Side-chain preferences of a minibinder against a minor capsid protein

The surface that this minibinder covers on its target, a minor capsid protein, comprises the exposed side of a helix, the strands beside it and several nearby loops. All structures and effects on binding described here are computed predictions rather than measurements.

Target sequence: MAIPVDVTARARAALSMLRDDRADVVRFDSDAGEDMPVYTGLPCHLSRTSLPPQSGMDTAAVSTVRYTLYLAPETELRQGDAVTVTHRGQTIRGAAGPPLRGALSLAVTLESVVVS

Starting binder, 65 residues: SKEEMVEKAMKRVREVDPDISSDSTTTDQVFEIMAKIDAPEASPGFTKEFIKILLEATDELLAEQ

Folding the sequences together gives this model.
């Protein structure tokens, strides 16, 4: 069930207007023995979702926040890349999870997130 | 504004799709839906309607520029 090519191009353009966040992406280069920049100022949208409390608990449930990064579908992000996003005055840092690539966007859950 | 455009689009979508997360921002919901309609099992009718709504809202924003 494919989205038509001309509609896809228009939808991608619409989503690009909504990518108001900027990401810096760094990747470890084993040959150099150091982290190397891959993207600087990459347009993105950082989504924050509260996960539901775990069922079966008698005490107040601990809520977990999931950060999902949405990128242009052609982005070459790899699992394990270190991502830093400035979002609404906060800096969110995390490691990229497995990328889920679609025709309209690339979605990645951030792992080991630190907010400052 | 982009926020007003997105909110207009999402009002109609929320009436049709009850699965949209209730505690995410409206823009978060747009991206969540776009990832959902990219899936191989996505409903063709919902996909067409959502894309139409998004494109109409985008056309309004561009006309304001």

The binder's first helix meets the target around Met17 to Asp20. Its second helix spans target Leu15 and Leu18, the strand residues His45, Ser47 and Tyr70, and the loop around Leu104. Its third follows the target from Ile3 to Met17. Each design is made from, and compared with, the best so far, called the incumbent.

1. The Ile51Tyr design's affinity for the target is estimated to be close to that of the starting binder. In the third helix, isoleucine rests against target Ile3 and Val7, and tyrosine keeps both while extending to Leu104. Elsewhere, binder Asp23 gains hydrogen bonding to target Ser50, and binder Val6 loses target Leu18. These exchanges bring no net advantage, and the start remains the incumbent.

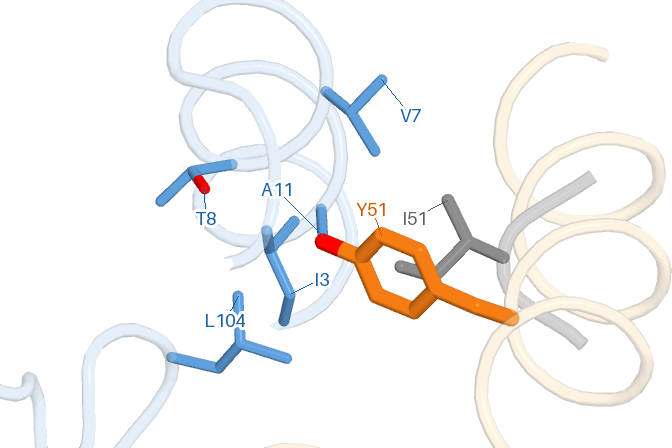
Ile51Tyr, with the old side chain gray, the new one orange, and target Ile3, Val7, Thr8, Ala11 and Leu104 blue. Throughout, dashed lines are the polar contacts of just the one model drawn; the text follows the consensus of the predictions, so the two can differ.

2. Following Met34Val, the binder is predicted to bind much more strongly. Both side chains contact target Leu15 and Leu104 from the second helix. Binder Leu54 now reaches target Leu15, while binder Asp38 loses its packing against target Leu104. The shorter, less flexible valine may fit this hydrophobic patch better and let the helices settle closer. This design becomes the incumbent.

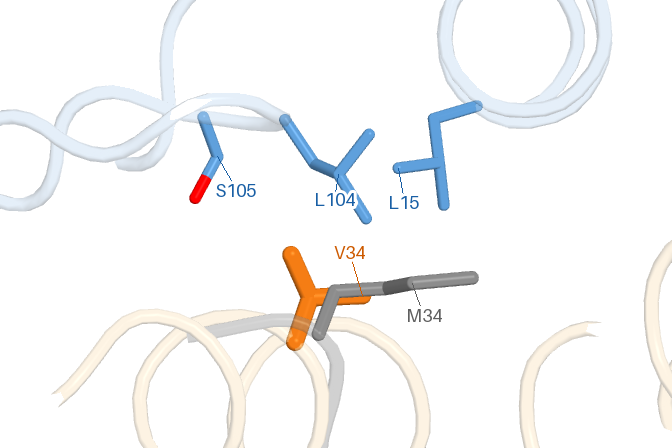
Met34Val beside target Leu15, Leu104 and Ser105.

3. Applied to the incumbent, Ala35Lys + Leu61Tyr is predicted to favor binding. In the second helix, alanine only grazes target Tyr70 and Ser105, whereas lysine lies against Leu100 and Ala107, presumably through its long aliphatic stem. In the third helix, tyrosine keeps leucine's contact with target Met17, which binder Thr58 now also meets. Either edit could bury more surface, and their contributions cannot be separated. Both are carried forward.

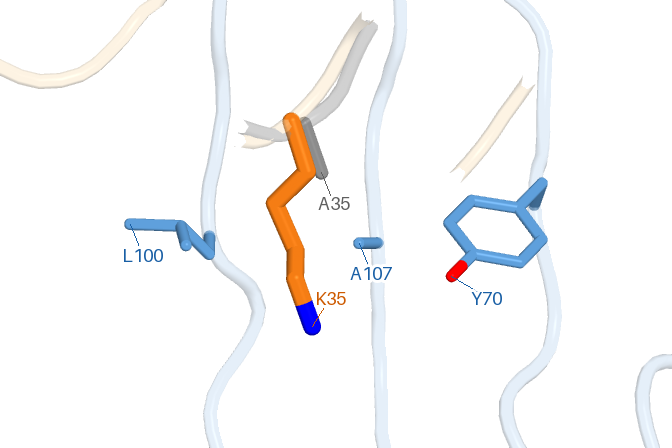
Ala35Lys with target Tyr70, Leu100 and Ala107.

4. The estimated affinity of the Glu32Arg design is close to the incumbent's. This second-helix position trades a hydrogen bond to target Tyr70 for one to target Thr49. The charge reversal has little effect, suggesting that this site has no strong electrostatic preference. Glutamate stays.

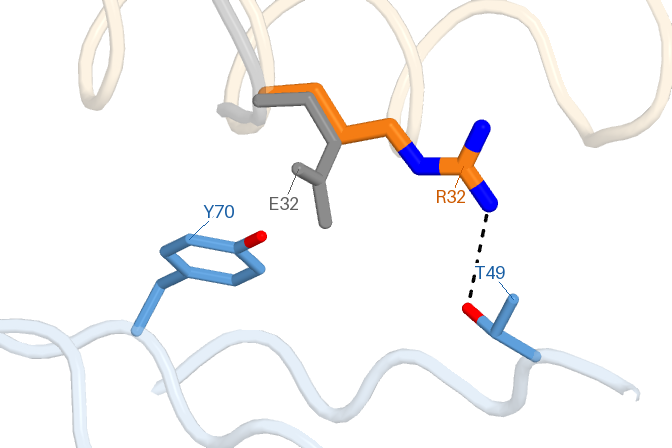
Glu32Arg with target Thr49 and Tyr70.

5. Following Pro40Gly, the binder is expected to bind more strongly. Neither residue makes lasting contact with the target from this loop after the second helix, but nearby binder Asp38 gains a hydrogen bond to target Ser105. Glycine permits backbone angles that proline forbids, so it may help the aspartate align with the target loop. The edit joins the incumbent.

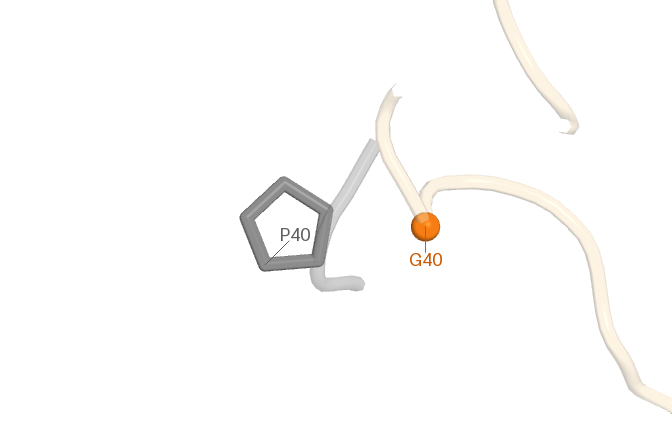
Pro40Gly, with no target residue near enough to be drawn.

6. Applied to the incumbent, Leu55Glu is computed to disfavor binding. Leucine in the third helix lies against target Arg10, and glutamate preserves that contact while adding a salt bridge. An exposed ion pair may not repay the cost of desolvating its charges and giving up leucine's nonpolar surface. Leucine is retained.

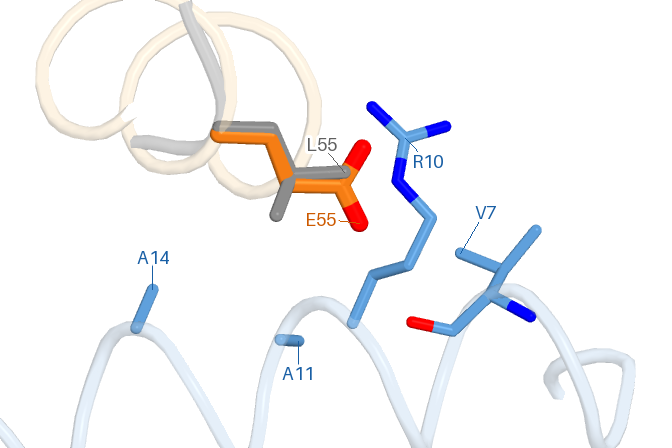
Leu55Glu among target Val7, Arg10, Ala11 and Ala14.

7. The Thr27Ser design's affinity is estimated to be similar to the incumbent's. Threonine, early in the second helix, sits against target His45, while serine, lacking the methyl group, only brushes it. That packing appears to contribute little, and the incumbent is unchanged.

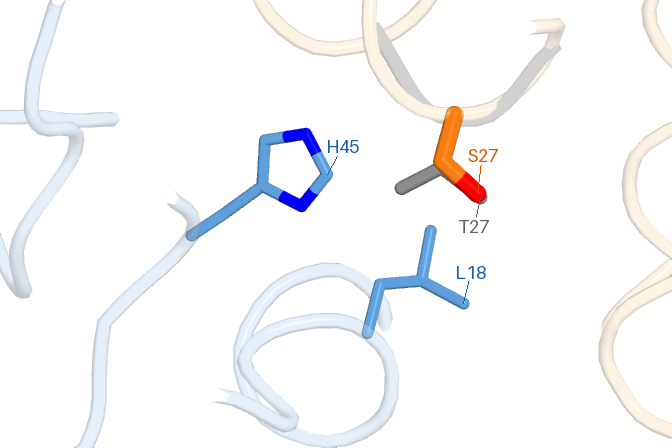
Thr27Ser near target Leu18 and His45.

8. Following Glu32Leu, the binder is predicted to bind about as strongly as before. In the present incumbent, glutamate only skims target Ser47, Thr49 and Tyr70, and leucine skims Tyr70 alone. Binder Asp28 gains a hydrogen bond to target Ser47, while binder Ile51 loses target Ile3. With acidic, basic and nonpolar residues faring alike, position 32 seems peripheral. The edit is not kept.

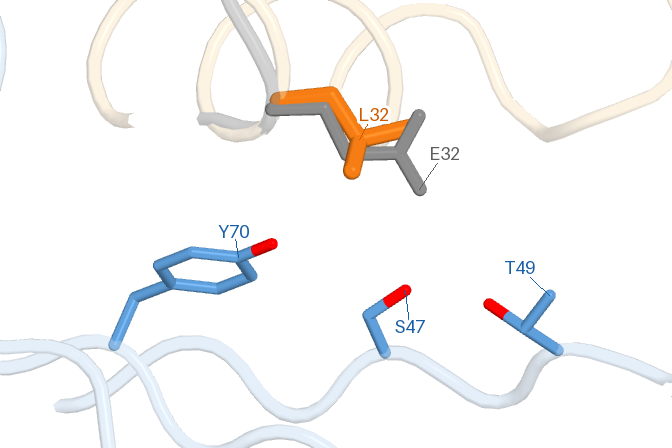
Glu32Leu with target Ser47, Thr49 and Tyr70.

9. Applied to the incumbent, Asp28Leu is expected to disfavor binding. This second-helix aspartate hydrogen-bonds to target His45 and rests against Ser47. Leucine keeps the serine contact but cannot form the bond, which probably makes it a poorer match for this polar strand. Aspartate stays.

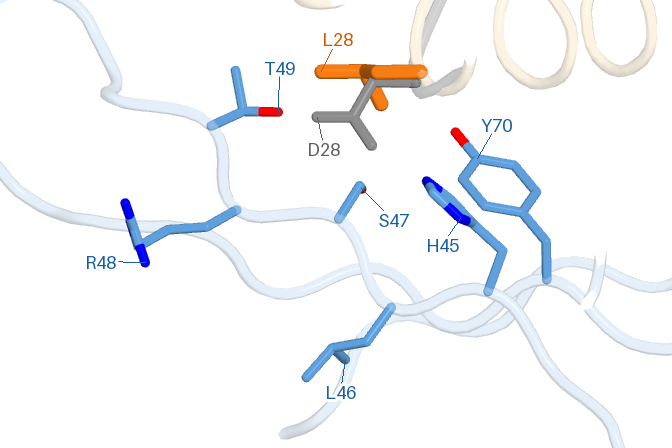
Asp28Leu beside target His45 to Thr49 and Tyr70.

10. The Ile37Tyr design's affinity is estimated to be far lower than the incumbent's. Isoleucine, late in the second helix, makes only slight contact with target Ile3 and Leu104. Tyrosine engages both more fully, but binder Thr47 loses target Ile3. The ring may crowd this space and displace the third helix, so fuller local contact need not mean a better fit. The edit is discarded.

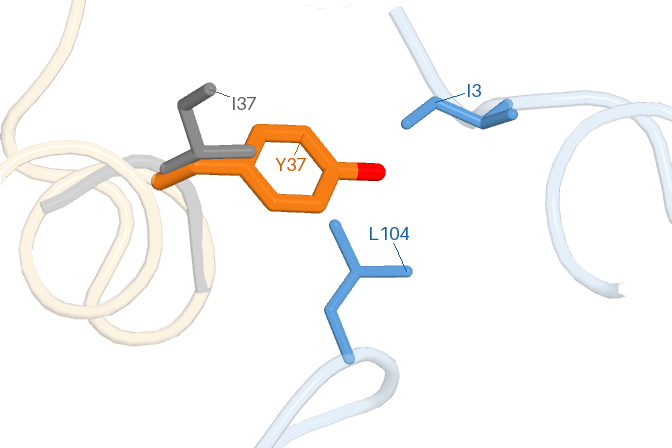
Ile37Tyr with target Ile3 and Leu104.

11. Following Thr25Gln, modelled binding is about as strong as before. Threonine, in the loop preceding the second helix, has no persistent partner on the target, and the longer glutamine just reaches target His45. So marginal a contact appears to add little, and the incumbent stands.

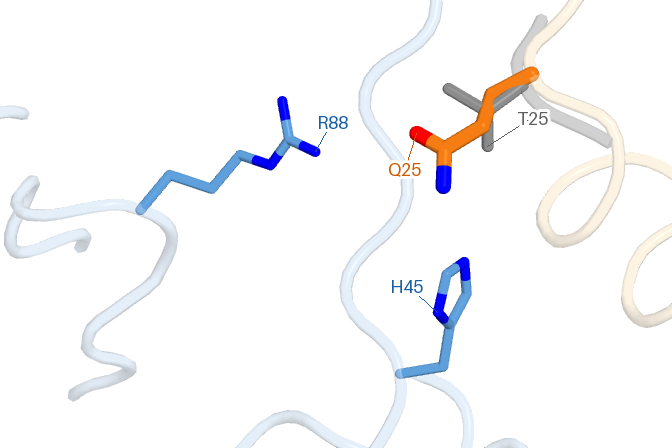
Thr25Gln near target His45 and Arg88.

12. Applied to the incumbent, Val6Ala + Asp59Glu is predicted to disfavor binding strongly. Alanine in the first helix still contacts target Leu18, and glutamate in the third preserves the salt bridge to target Arg10. Binder Met5 gains target Met17 and Leu18, binder Asp28 hydrogen-bonds to target Ser47, and binder Ile51 loses target Ile3. These contacts do not explain so large a decline, nor can it be assigned to one edit. Neither is kept.

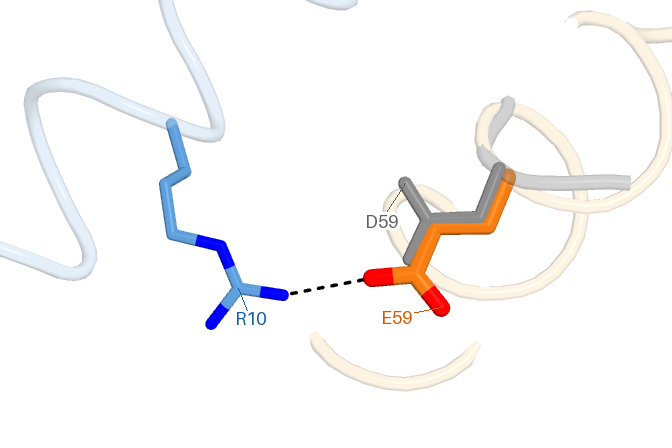
Asp59Glu with target Arg10.

13. The affinity of the Lys2Glu + Asp38Glu design is estimated to be lower than the incumbent's. In the first helix, lysine hydrogen-bonds to the backbone of target Met17 and forms a salt bridge with target Asp20; glutamate loses both and only grazes Met17. At binder position 38, glutamate keeps the backbone bonds to target Ala103, Leu104 and Ser105 and adds packing against Ala103, but loses the bond to the Ser105 side chain. Binder Met5, Lys35 and Leu55 gain contact with target Met17, Leu100 and Ala11, respectively. The polar losses plausibly outweigh these gains, though either edit could be responsible. Both are dropped.

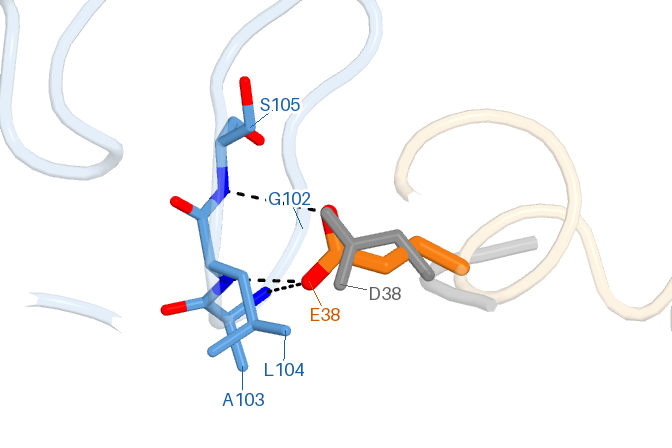
Asp38Glu beside target Gly102, Ala103, Leu104 and Ser105.

14. Following Leu55Tyr, the binder is predicted to bind much more weakly. Tyrosine lies against target Arg10 as leucine does, and binder Ile51 gains target Val7 and Ala11, so the contacts offer no clear cause. Taken with the glutamate design, the result suggests that this site prefers a moderately sized aliphatic residue to a charged or bulky one. Leucine remains.

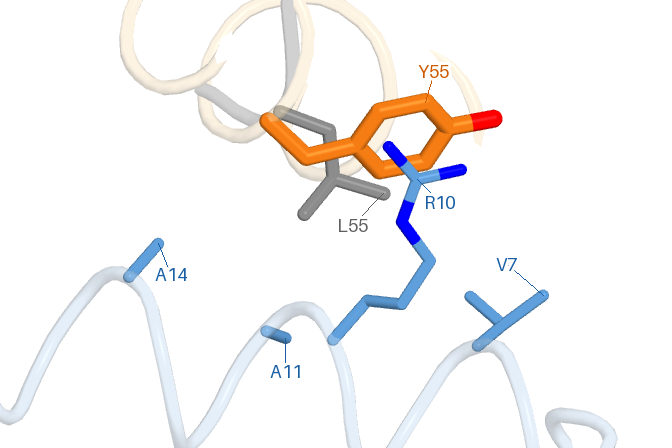
Leu55Tyr among target Val7, Arg10, Ala11 and Ala14.

15. Applied to the incumbent, Asp28Lys + Leu55His is computed to disfavor binding. Lysine leaves target His45 and Ser47 to hydrogen-bond with Thr49 and the backbone of Arg48. The new histidine keeps the contact with target Arg10 and adds a bond to the backbone of target Ala11. The decline agrees with the single edits at both positions, although it cannot be divided between them. The incumbent is retained.

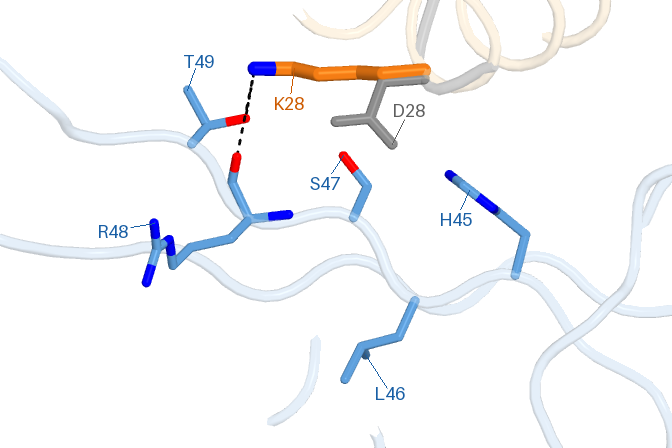
Asp28Lys alongside target His45, Leu46, Ser47, Arg48 and Thr49.

16. The Thr58Val design's estimated affinity is close to the incumbent's. Both side chains contact target Ala14 and Met17 from the third helix. Valine has nearly the shape of threonine, with a methyl in place of the hydroxyl, so the hydroxyl seems dispensable here. The edit is not carried forward.

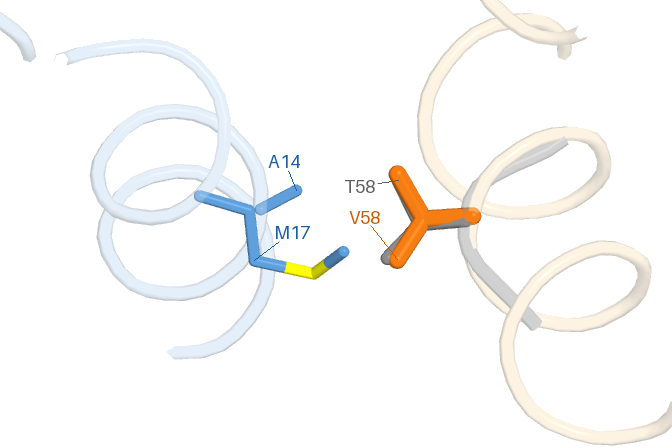
Thr58Val with target Ala14 and Met17.

17. Following Val6Leu, the binder is expected to bind about as strongly as before. Leucine keeps valine's contact with target Leu18, and binder Asp28 gains a hydrogen bond to target Ser47. This first-helix site apparently accommodates a larger aliphatic residue without benefiting from it, and valine stays.

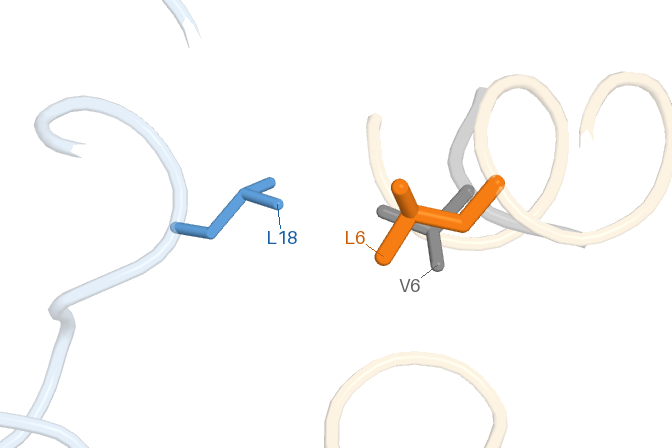
Val6Leu beside target Leu18.

The best design overall is the fifth, carrying Met34Val + Ala35Lys + Pro40Gly + Leu61Tyr. Its interface is modelled with confidence, and its predicted binding is far stronger than that of the start.

Final binder sequence: SKEEMVEKAMKRVREVDPDISSDSTTTDQVFEIVKKIDAGEASPGFTKEFIKILLEATDEYLAEQ

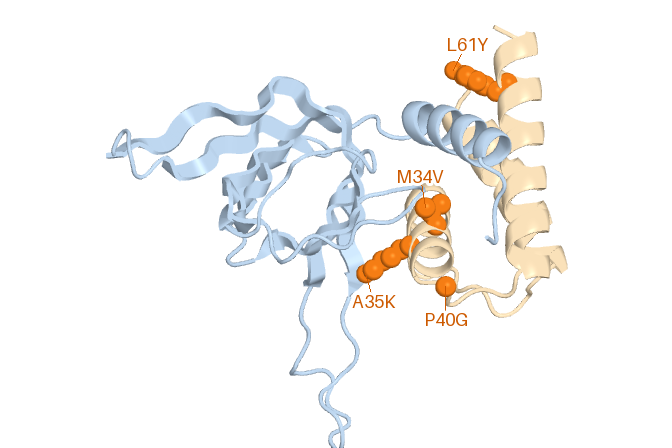
The final complex, with the target pale blue, the binder pale orange and the side chains that differ from the start as orange spheres.

The predictions favor a closely fitted hydrophobic center bordered by specific polar contacts. At the center, binder Phe31 lies among target Leu15, Leu18, Arg19, His45 and Tyr70, although no edit tests it. A compact valine at binder position 34, against target Leu15 and Leu104, gives the largest predicted gain. Binder Thr47, Ile51, Leu54, Leu55, Thr58 and Leu62 cover the target from Ile3 to Met17, with leucine preferred at 55. Binder Lys35 and Tyr61 are favored as a pair, and glycine at 40 appears to help indirectly.

At the border, the predictions favor aspartate at binder position 28 for target His45. They also support keeping binder Lys2 for target Asp20, binder Asp38 for the target loop from Gly102 to Ser105, and binder Asp59 for target Arg10, though this evidence comes from paired edits. Binder positions 25, 27, 32, 51 and 58 tolerate the substitutions tried, and position 6 accepts valine or leucine. The changes to avoid, on these predictions, are tyrosine at 37 or 55, glutamate at 55, loss of the aspartate at 28, and the seemingly conservative Val6Ala + Asp59Glu.